Shaping a nanobody against an Actinoplanes immunity protein

The chemical problem at this site was how to cover a greasy surface that had charges on its rim. The target, an immunity protein 35 domain-containing protein from Actinoplanes, offered strands rich in nonpolar side chains, flanked by helices bearing aromatic rings, methionine and arginine. Burying nonpolar groups is generally favorable, whereas taking water away from a charge is costly unless a partner replaces it.

The target sequence was: MVLKRPDQGVVLQDAYQRAQELLDETVRRDTGDVVIVSCTEFPSSWVFGYQTRRFMRGDVMASMVGNGPVVVPKSGAEPYTGGSATPIAEQVGENPV

The starting nanobody was: QVQLQESGGGLVQPGGSLRLSCAASGSISSSSVFGWYRQTPGNQRELVATIFFIDDTDYADSLKGRFTISRENAENTVYLQMNSLKPEDTAIYYCKYAILVGPSSRYEYWGQGTQVTVSS

In silico complex, binder last:
């Protein structure tokens, strides 16, 4: 198990957990129950899409709007939610891997 | 083009166990959701379990603790482990695959189903 190498950046599994923690602290507390449903890798970050659990189960009226994705920098910097109004590639200044 | 093939159903005595498998083939996306549903004659399909993306799982309340959904990413295979089976679990079990293709656009695919019969 490769841990405690501060120069390696954040692997997918760790990034996913950090994204879940951010959602727990923000969207799930303030808005409602959501699940991560996608991941896109960029050279310097992992980007996770999410949507309501109810919508993903088939409740077409439960879709969340304005939910910008979670960005987890590979540098180890703090995760954040991106804006929903522009493509995330423009916000992070990179194209997907 | 997604194809789902369920297997592992059959006849089992009360208290027994079965493991259902759902093999997914075709254009499977990493942005995918798998679920198990079941149906008895004259009733709508009901949710059994769902697995979102990597490991976020959800269960019908009455089945939690007895049934476990899991996923093997290397083979795009989803499993349903069913323990402590009761006659009321008798049903056709269906695998579902869902994919989000836009903010509010979702496609769903279903398998043909596999029969589980719990009888003494």
């Amino acid at each position: 198990m490769v841990l405690k190498r501060p120069d390696q950046g954040v692997v997918l599994q760790d990034a996913y957990q950090r994204a879940q923690e951010l959602l727990d602290e923000t969207v799930r507390r303030d808005t409602g129950d959501v699940v991560i449903v996608s991941c896109t890798e960029f050279p310097s970050s992992w980007v996770f899409g999410y949507q309501t659990r109810r919508f993903m189960r088939g409740d077409v009226m439960a879709s969340m709007v304005g939910n910008g994705p979670v960005v987890v920098p590979k540098s180890g910097a703090e995760p954040y939610t991106g804006g929903s109004a522009t493509p995330i590639a423009e916000q992070v200044g990179e194209n997907p891997v | 083009q997604v194809q789902l093939q369920e297997s592992g159903g059959g006849l089992v005595q009360p208290g027994g166990s079965l493991r259902l498998s759902c093999a997914a083939s075709g254009s499977i996306s990493s942005s995918s959701v798998f679920g198990w549903y079941r149906q008895t004659p004259g009733n709508q399909r009901e949710l059994v379990a769902t697995i979102f993306f990597i490991d976020d799982t959800d269960y019908a309340d009455s089945l939690k603790g007895r049934f476990t959904i899991s996923r093997e990413n290397a083979e795009n295979t989803v499993y349903l482990q069913m323990n402590s089976l009761k006659p009321e679990d008798t049903a056709i079990y269906y695998c579902k695959y869902a994919i989000l293709v836009g903010p509010s656009s979702r496609y769903e695919y279903w398998g043909q189903g596999t029969q589980v019969t719990v009888s003494s």

All structures and outcomes here came from a model's predictions, and none from experiment. Residues were numbered sequentially along each chain, without an antibody numbering scheme. Each mutant was compared with the parent sequence, meaning the best design up to that point, and every change was made in the binder.

1. S104G, in CDR3, left computed binding about level. The serine had hydrogen-bonded to target S63, whereas glycine only grazed target Q51, F55 and S63, and binder P103 lost its backbone hydrogen bond to target Q51. These polar contacts apparently added little on balance. The starting design remained the parent sequence.

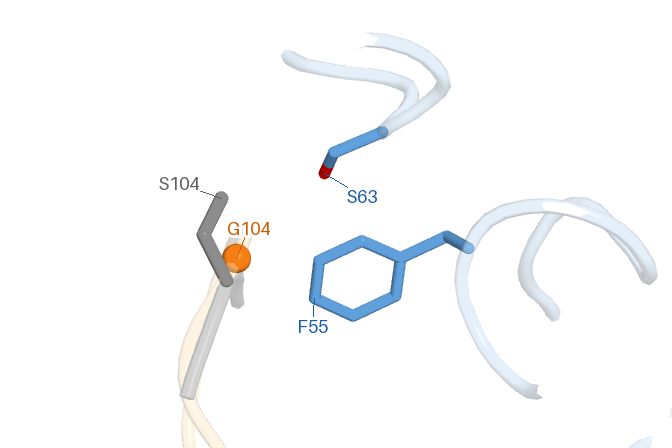
S104G beside target F55 and S63, with the old side chain in gray, the new one in orange and target residues in blue. Throughout, dashed lines are the polar contacts of just the one model drawn; the text follows the consensus of the predictions, so the two can differ.

2. S31Y in CDR1 and D55E in CDR2 together ranked lower. Binder S31 had rested against target S38, and binder D55 had hydrogen-bonded to target Y16. Both replacements were larger, so crowding was a possibility, but the mutant could not be placed reliably on the target, and neither change could be singled out.

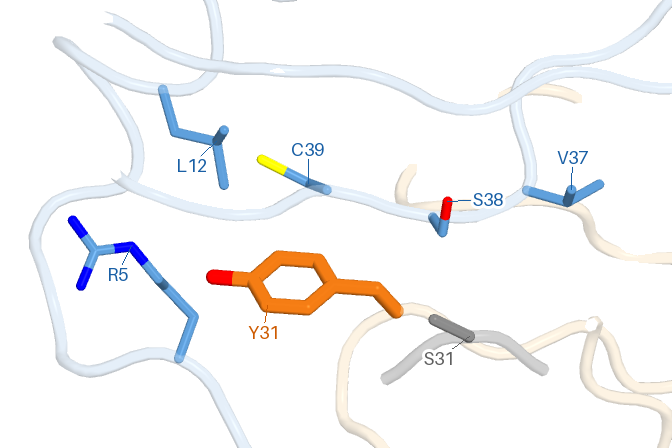
S31Y with target R5, L12, V37, S38 and C39.

3. A mutant combining S32R, F52Q, F53L and S104P, across all three CDRs, underperformed in silico. In the parent sequence, F52 had covered target V35 and M56, while F53 lay among target Y16, F48 and the strand from I36 to C39. No dependable binding geometry emerged for the mutant. Removing both aromatic rings from this largely nonpolar patch was a plausible cause, though the other changes could have contributed.

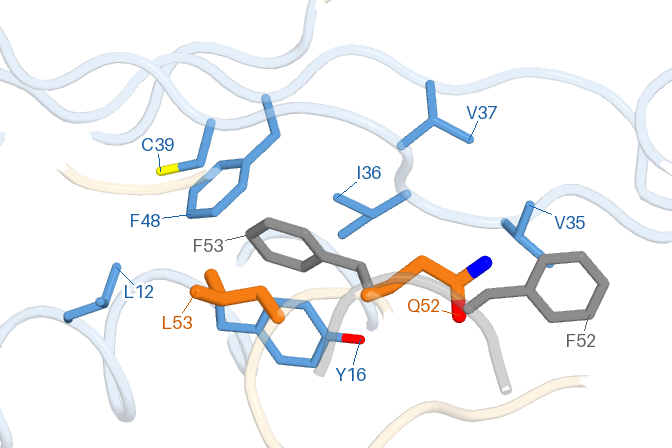
F53L and F52Q among target residues including Y16, V35, V37 and F48.

4. F52Y, in CDR2, ranked far higher and became the parent sequence. Tyrosine covered target V35 and M56, just as phenylalanine had. Elsewhere, binder D55 settled against target Y16, while binder L47 and F53 lost their packing against target R57 and S38, respectively. The added hydroxyl may have suited the boundary between nonpolar and charged surface, but the contacts did not account for so large a gain.

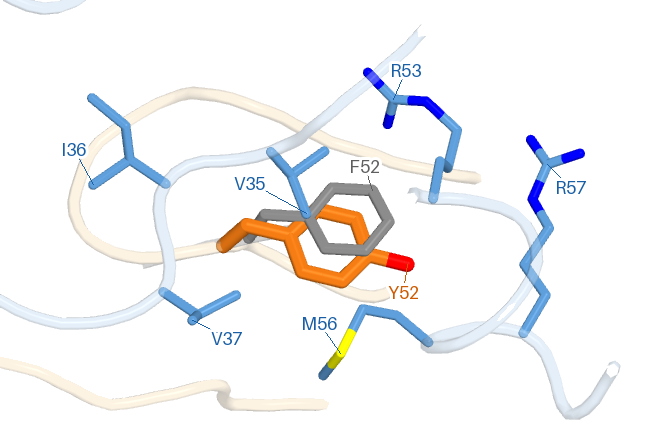
F52Y near target V35, V37, R53, M56 and R57.

5. With S30G, D55E, L100R and R106Q, computed binding went down. Glycine kept a hydrogen bond to the backbone of target C39, while glutamate still touched target Y16 but lacked the aspartate's hydrogen bond. In CDR3, L100 had covered target V37 and M56; arginine there only skimmed the surface, and Q106 made no lasting contact. Trading a well-seated leucine for a charge was a likely cost, although it was not tested alone.

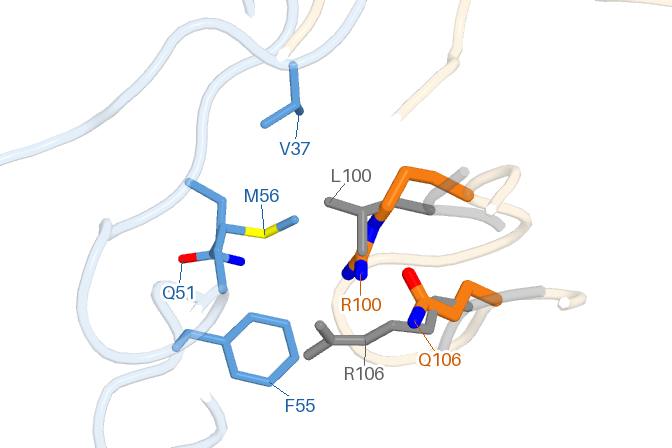
L100R and R106Q with target V37, Q51, F55 and M56.

6. S32A, in CDR1, came out behind in the prediction. Serine had only brushed target V37, and alanine had no persistent partner. Binder F53 gained packing against target V37, and binder L100 took over from S104 against target F55. These small rearrangements offered no clear explanation for the decline.

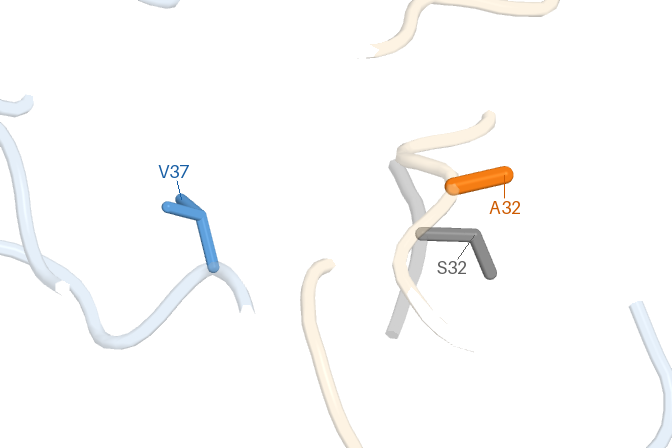
S32A next to target V37.

7. I54M, in CDR2, ranked about the same as the parent sequence and was not adopted. Methionine kept the isoleucine's contact with target Y16 and also reached target Q13, while binder L47 and Y59 engaged target R57. However, binder D55 let go of target Y16, and binder D58 lost its salt bridge to target R53. Gains and losses seemed to cancel.

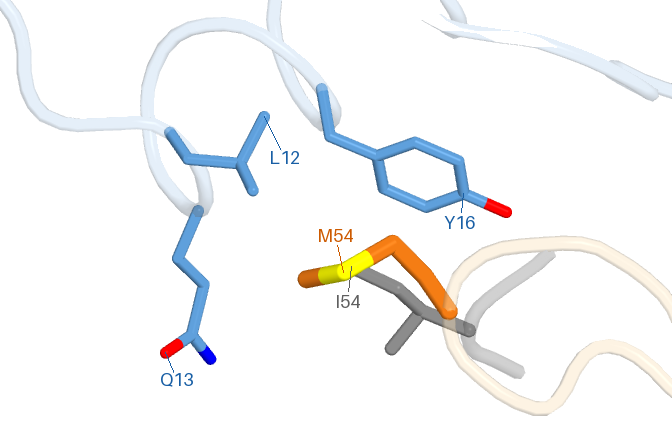
I54M alongside target L12, Q13 and Y16.

8. The combination of Y52K, D58F, S104H and R106K was predicted to bind far more weakly. Binder Y52 had covered target V35 and M56, binder D58 had paired with target R53 and R57, and the CDR3 residues had lain near target F55. The mutant's placement was too uncertain to interpret. Removing an acid while adding a lysine near those arginines probably worked against it, as may the loss of the tyrosine ring.

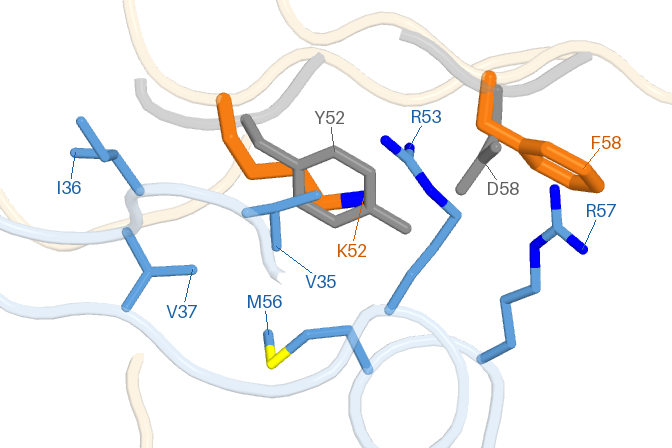
Y52K and D58F, laid onto the parent sequence's pose, near target V35, R53, M56 and R57.

9. D56S, alone in CDR2, sent computed binding sharply down. The aspartate had formed a salt bridge with target R53, whereas serine made only glancing contact with target Y16 and Q20. A short, neutral hydroxyl is a poor substitute for a carboxylate facing arginine, so negative charge here appeared valuable, at least in this parent sequence.

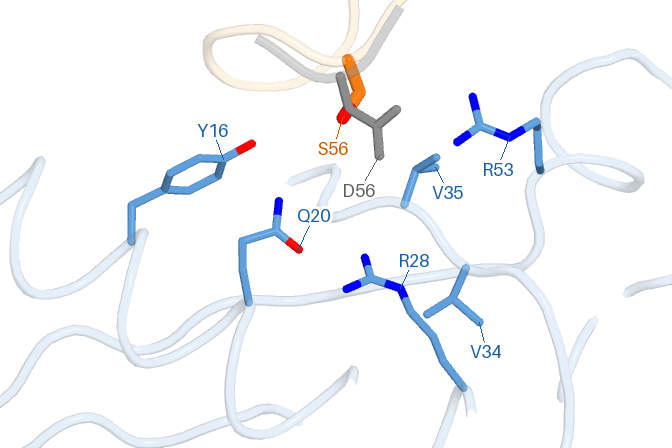
D56S amid target residues including Y16, Q20, V35 and R53.

10. S32A, I54M, I99F and S105T together came out ahead in the prediction, and all four were carried forward. Methionine again spanned target Q13 and Y16, while the other three residues had no stable contact. In the binder's framework, Y37 hydrogen-bonded to the backbone of target R57, and L47 leaned on that same residue. Binder D55 lost its hold on target Y16, and binder D56 its salt bridge to target R53. Since S32A alone had ranked lower and I54M alone had tied, the gain presumably involved the CDR3 changes or the combination.

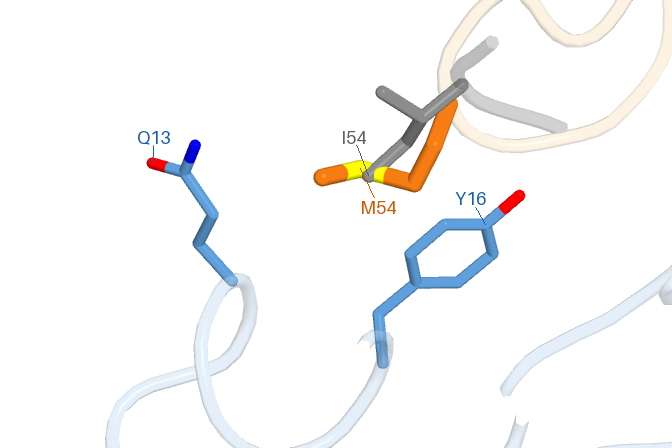
I54M against target Q13 and Y16.

11. D56G with D58R, both in CDR2, ranked far lower than the new parent sequence. Binder D56 had by then been only lightly touching target Y16 and V35, but binder D58 had held a salt bridge to target R53. The mutant yielded no trustworthy pose. Removing both acids and adding a positive charge beside the target's arginines probably turned attraction into repulsion.

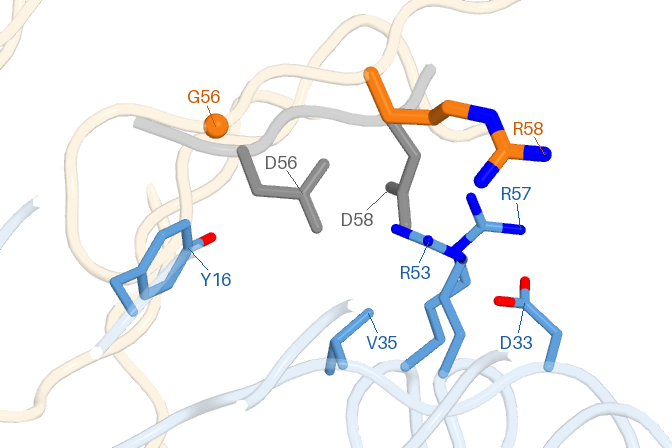
D58R and D56G with target Y16, D33, V35, R53 and R57.

12. The neighboring CDR2 changes Y52R and F53Y underperformed badly in silico. Arginine kept the tyrosine's contact with target V35, but lost target M56 and brought its charge close to target R53. Binder Y53 occupied much the same pocket as the phenylalanine, though without the contact to target I36 or the backbone hydrogen bond to target Y16. Repulsion seemed the simpler explanation, but a cost for burying the new hydroxyl could not be excluded.

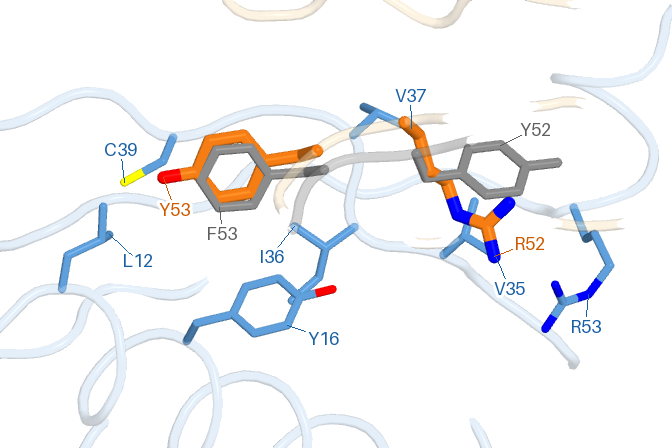
F53Y and Y52R among target residues including Y16, V35, C39 and R53.

13. Computed binding fell steeply with V33M, Y52I, M54L and R106K. Binder residue 33 switched from target V37 to M56, isoleucine reached target V35 but not M56, and leucine kept target Y16 but not Q13. Lysine reproduced the arginine's contacts, including its hydrogen bond to the backbone of target F55. The altered nonpolar packing therefore looked the likelier cause, and a restored salt bridge from binder D56 to target R53 did not rescue the mutant.

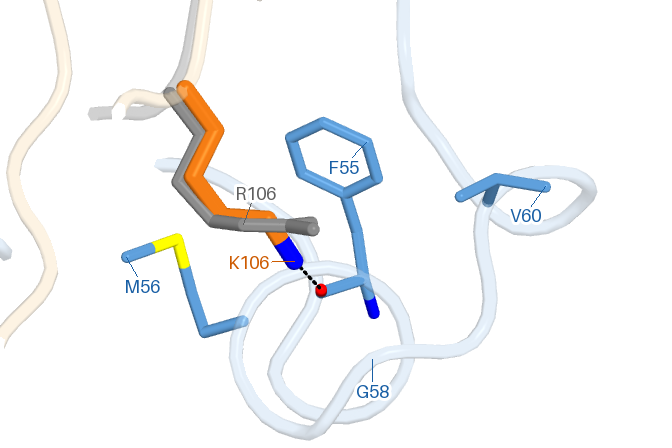
R106K beside target F55, M56, G58 and V60.

14. Y52I, D58R, L100I and P103H came out far behind in the prediction. Binder residue 52 again lost target M56, and binder R58 sat near the like-charged target R57 instead of pairing with target R53. In CDR3, I100 lost target V37 and Q51 while gaining F55, and H103 moved from target Q51 to S63 and V65. The nanobody shifted as a whole, giving up CDR1 contacts with target V37 and S38, so no single change could be blamed.

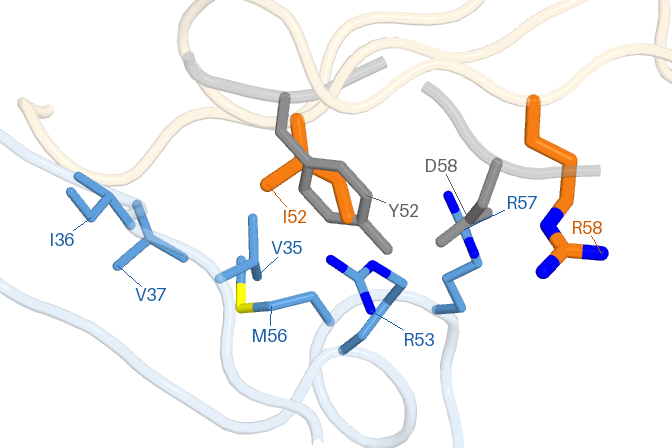
Y52I and D58R near target V35, V37, R53, M56 and R57.

15. The CDR2 pair Y52F and D58G was predicted to bind more weakly. Phenylalanine still covered target V35 and M56 and also touched target R53, while glycine gave up the salt bridge to that arginine. Given mutant 4, losing the hydroxyl could have explained the decline by itself, which left the separate worth of binder D58 uncertain.

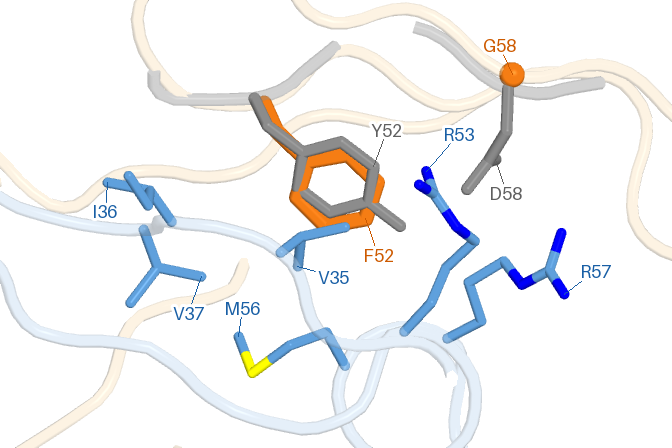
Y52F and D58G with target V35, V37, R53, M56 and R57.

16. G102T, in CDR3, made no real difference to the ranking, and the parent sequence was retained. Neither glycine nor threonine engaged the target steadily. Binder S104 gained a backbone hydrogen bond to target S63 as binder L100 slipped off target Q51, suggesting that the loop absorbed the side chain with a small adjustment.

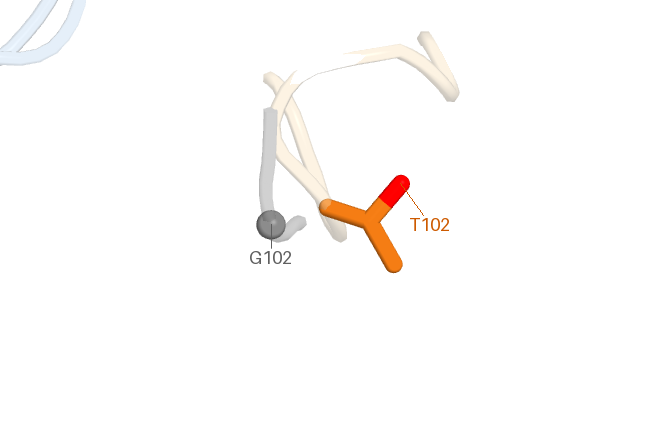
G102T, with no target residue close enough to be drawn.

17. F34M in CDR1 with P103Y in CDR3 outperformed the parent sequence in silico and replaced it. Binder residue 34 had no lasting target contact before or after. Tyrosine kept the proline's backbone hydrogen bond to target Q51, added another to target N67, and lay against target G49 and P69. Glycine leaves room for a ring and proline offers it a nonpolar face, so P103Y was the more apparent contributor, although F34M could have acted indirectly.

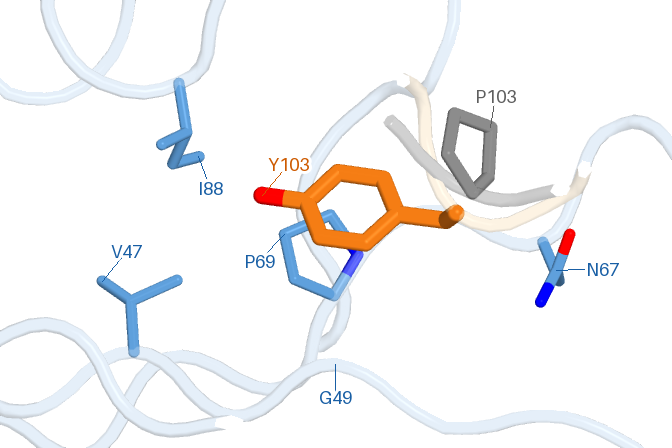
P103Y with target V47, G49, N67, P69 and I88.

18. Y52H, in CDR2, was predicted to bind much more weakly. Where tyrosine had sat firmly on target V35 and M56, histidine only grazed target V35, I36 and R53. This isolated change suggested that aromatic character alone was insufficient, with the smaller, more polar ring unable to cover the patch.

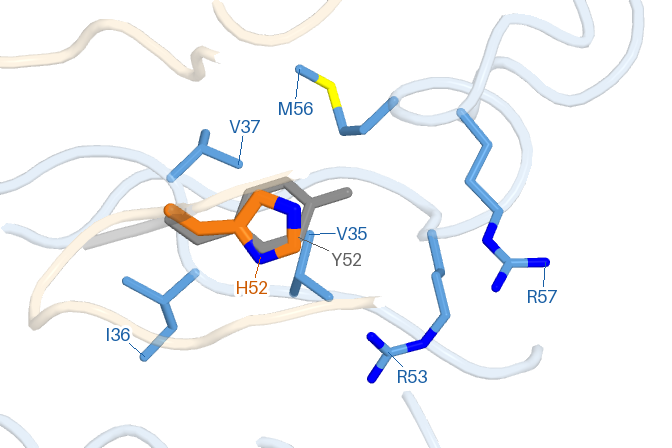
Y52H near target V35, I36, R53 and M56.

The best design overall was mutant 17, which carried S32A, F34M, F52Y, I54M, I99F, P103Y and S105T. It ranked far higher than the start, and its interface was predicted with confidence.

Its sequence was: QVQLQESGGGLVQPGGSLRLSCAASGSISSSAVMGWYRQTPGNQRELVATIYFMDDTDYADSLKGRFTISRENAENTVYLQMNSLKPEDTAIYYCKYAFLVGYSTRYEYWGQGTQVTVSS

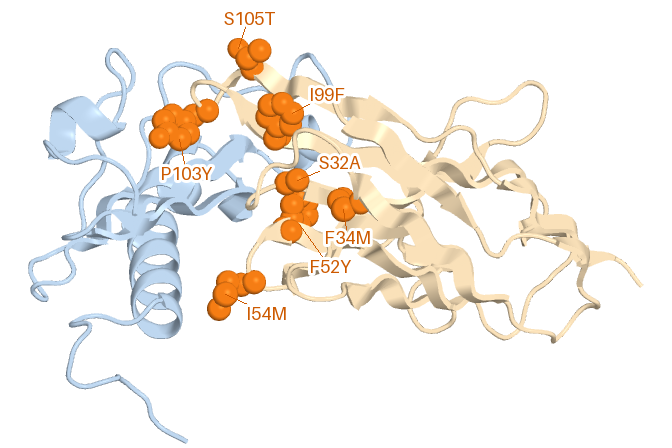
The whole final complex, with the target in pale blue, the binder in pale orange and side chains that differed from the start as orange spheres.

Taken together, the predictions favored a binder with an aromatic center in CDR2. The clearest preference was for tyrosine at binder position 52, over target V35 and M56. Beside it, F53 filled the pocket around target Y16, I36, V37, C39 and F48, while position 54 accepted methionine or isoleucine. Binder V33 and L100 extended the nonpolar cover over target V37 and M56, and binder Y103 reached target G49 and P69, although positions 33, 53, 100 and 103 were never varied alone.

At the rim, the predictions favored aspartates at binder positions 56 and 58, near target R53 and R57, with D58 supplying the final salt bridges. Binder Y37, K96 and R106 added hydrogen bonds to the target backbone from F55 to R57, and positions 102 and 104 each tolerated a small substitution. The changes to avoid, by these predictions, were smaller or nonaromatic residues at binder position 52, removal of the CDR2 acids at 56 and 58, and positive charge at 52 or 58, facing the target's arginines.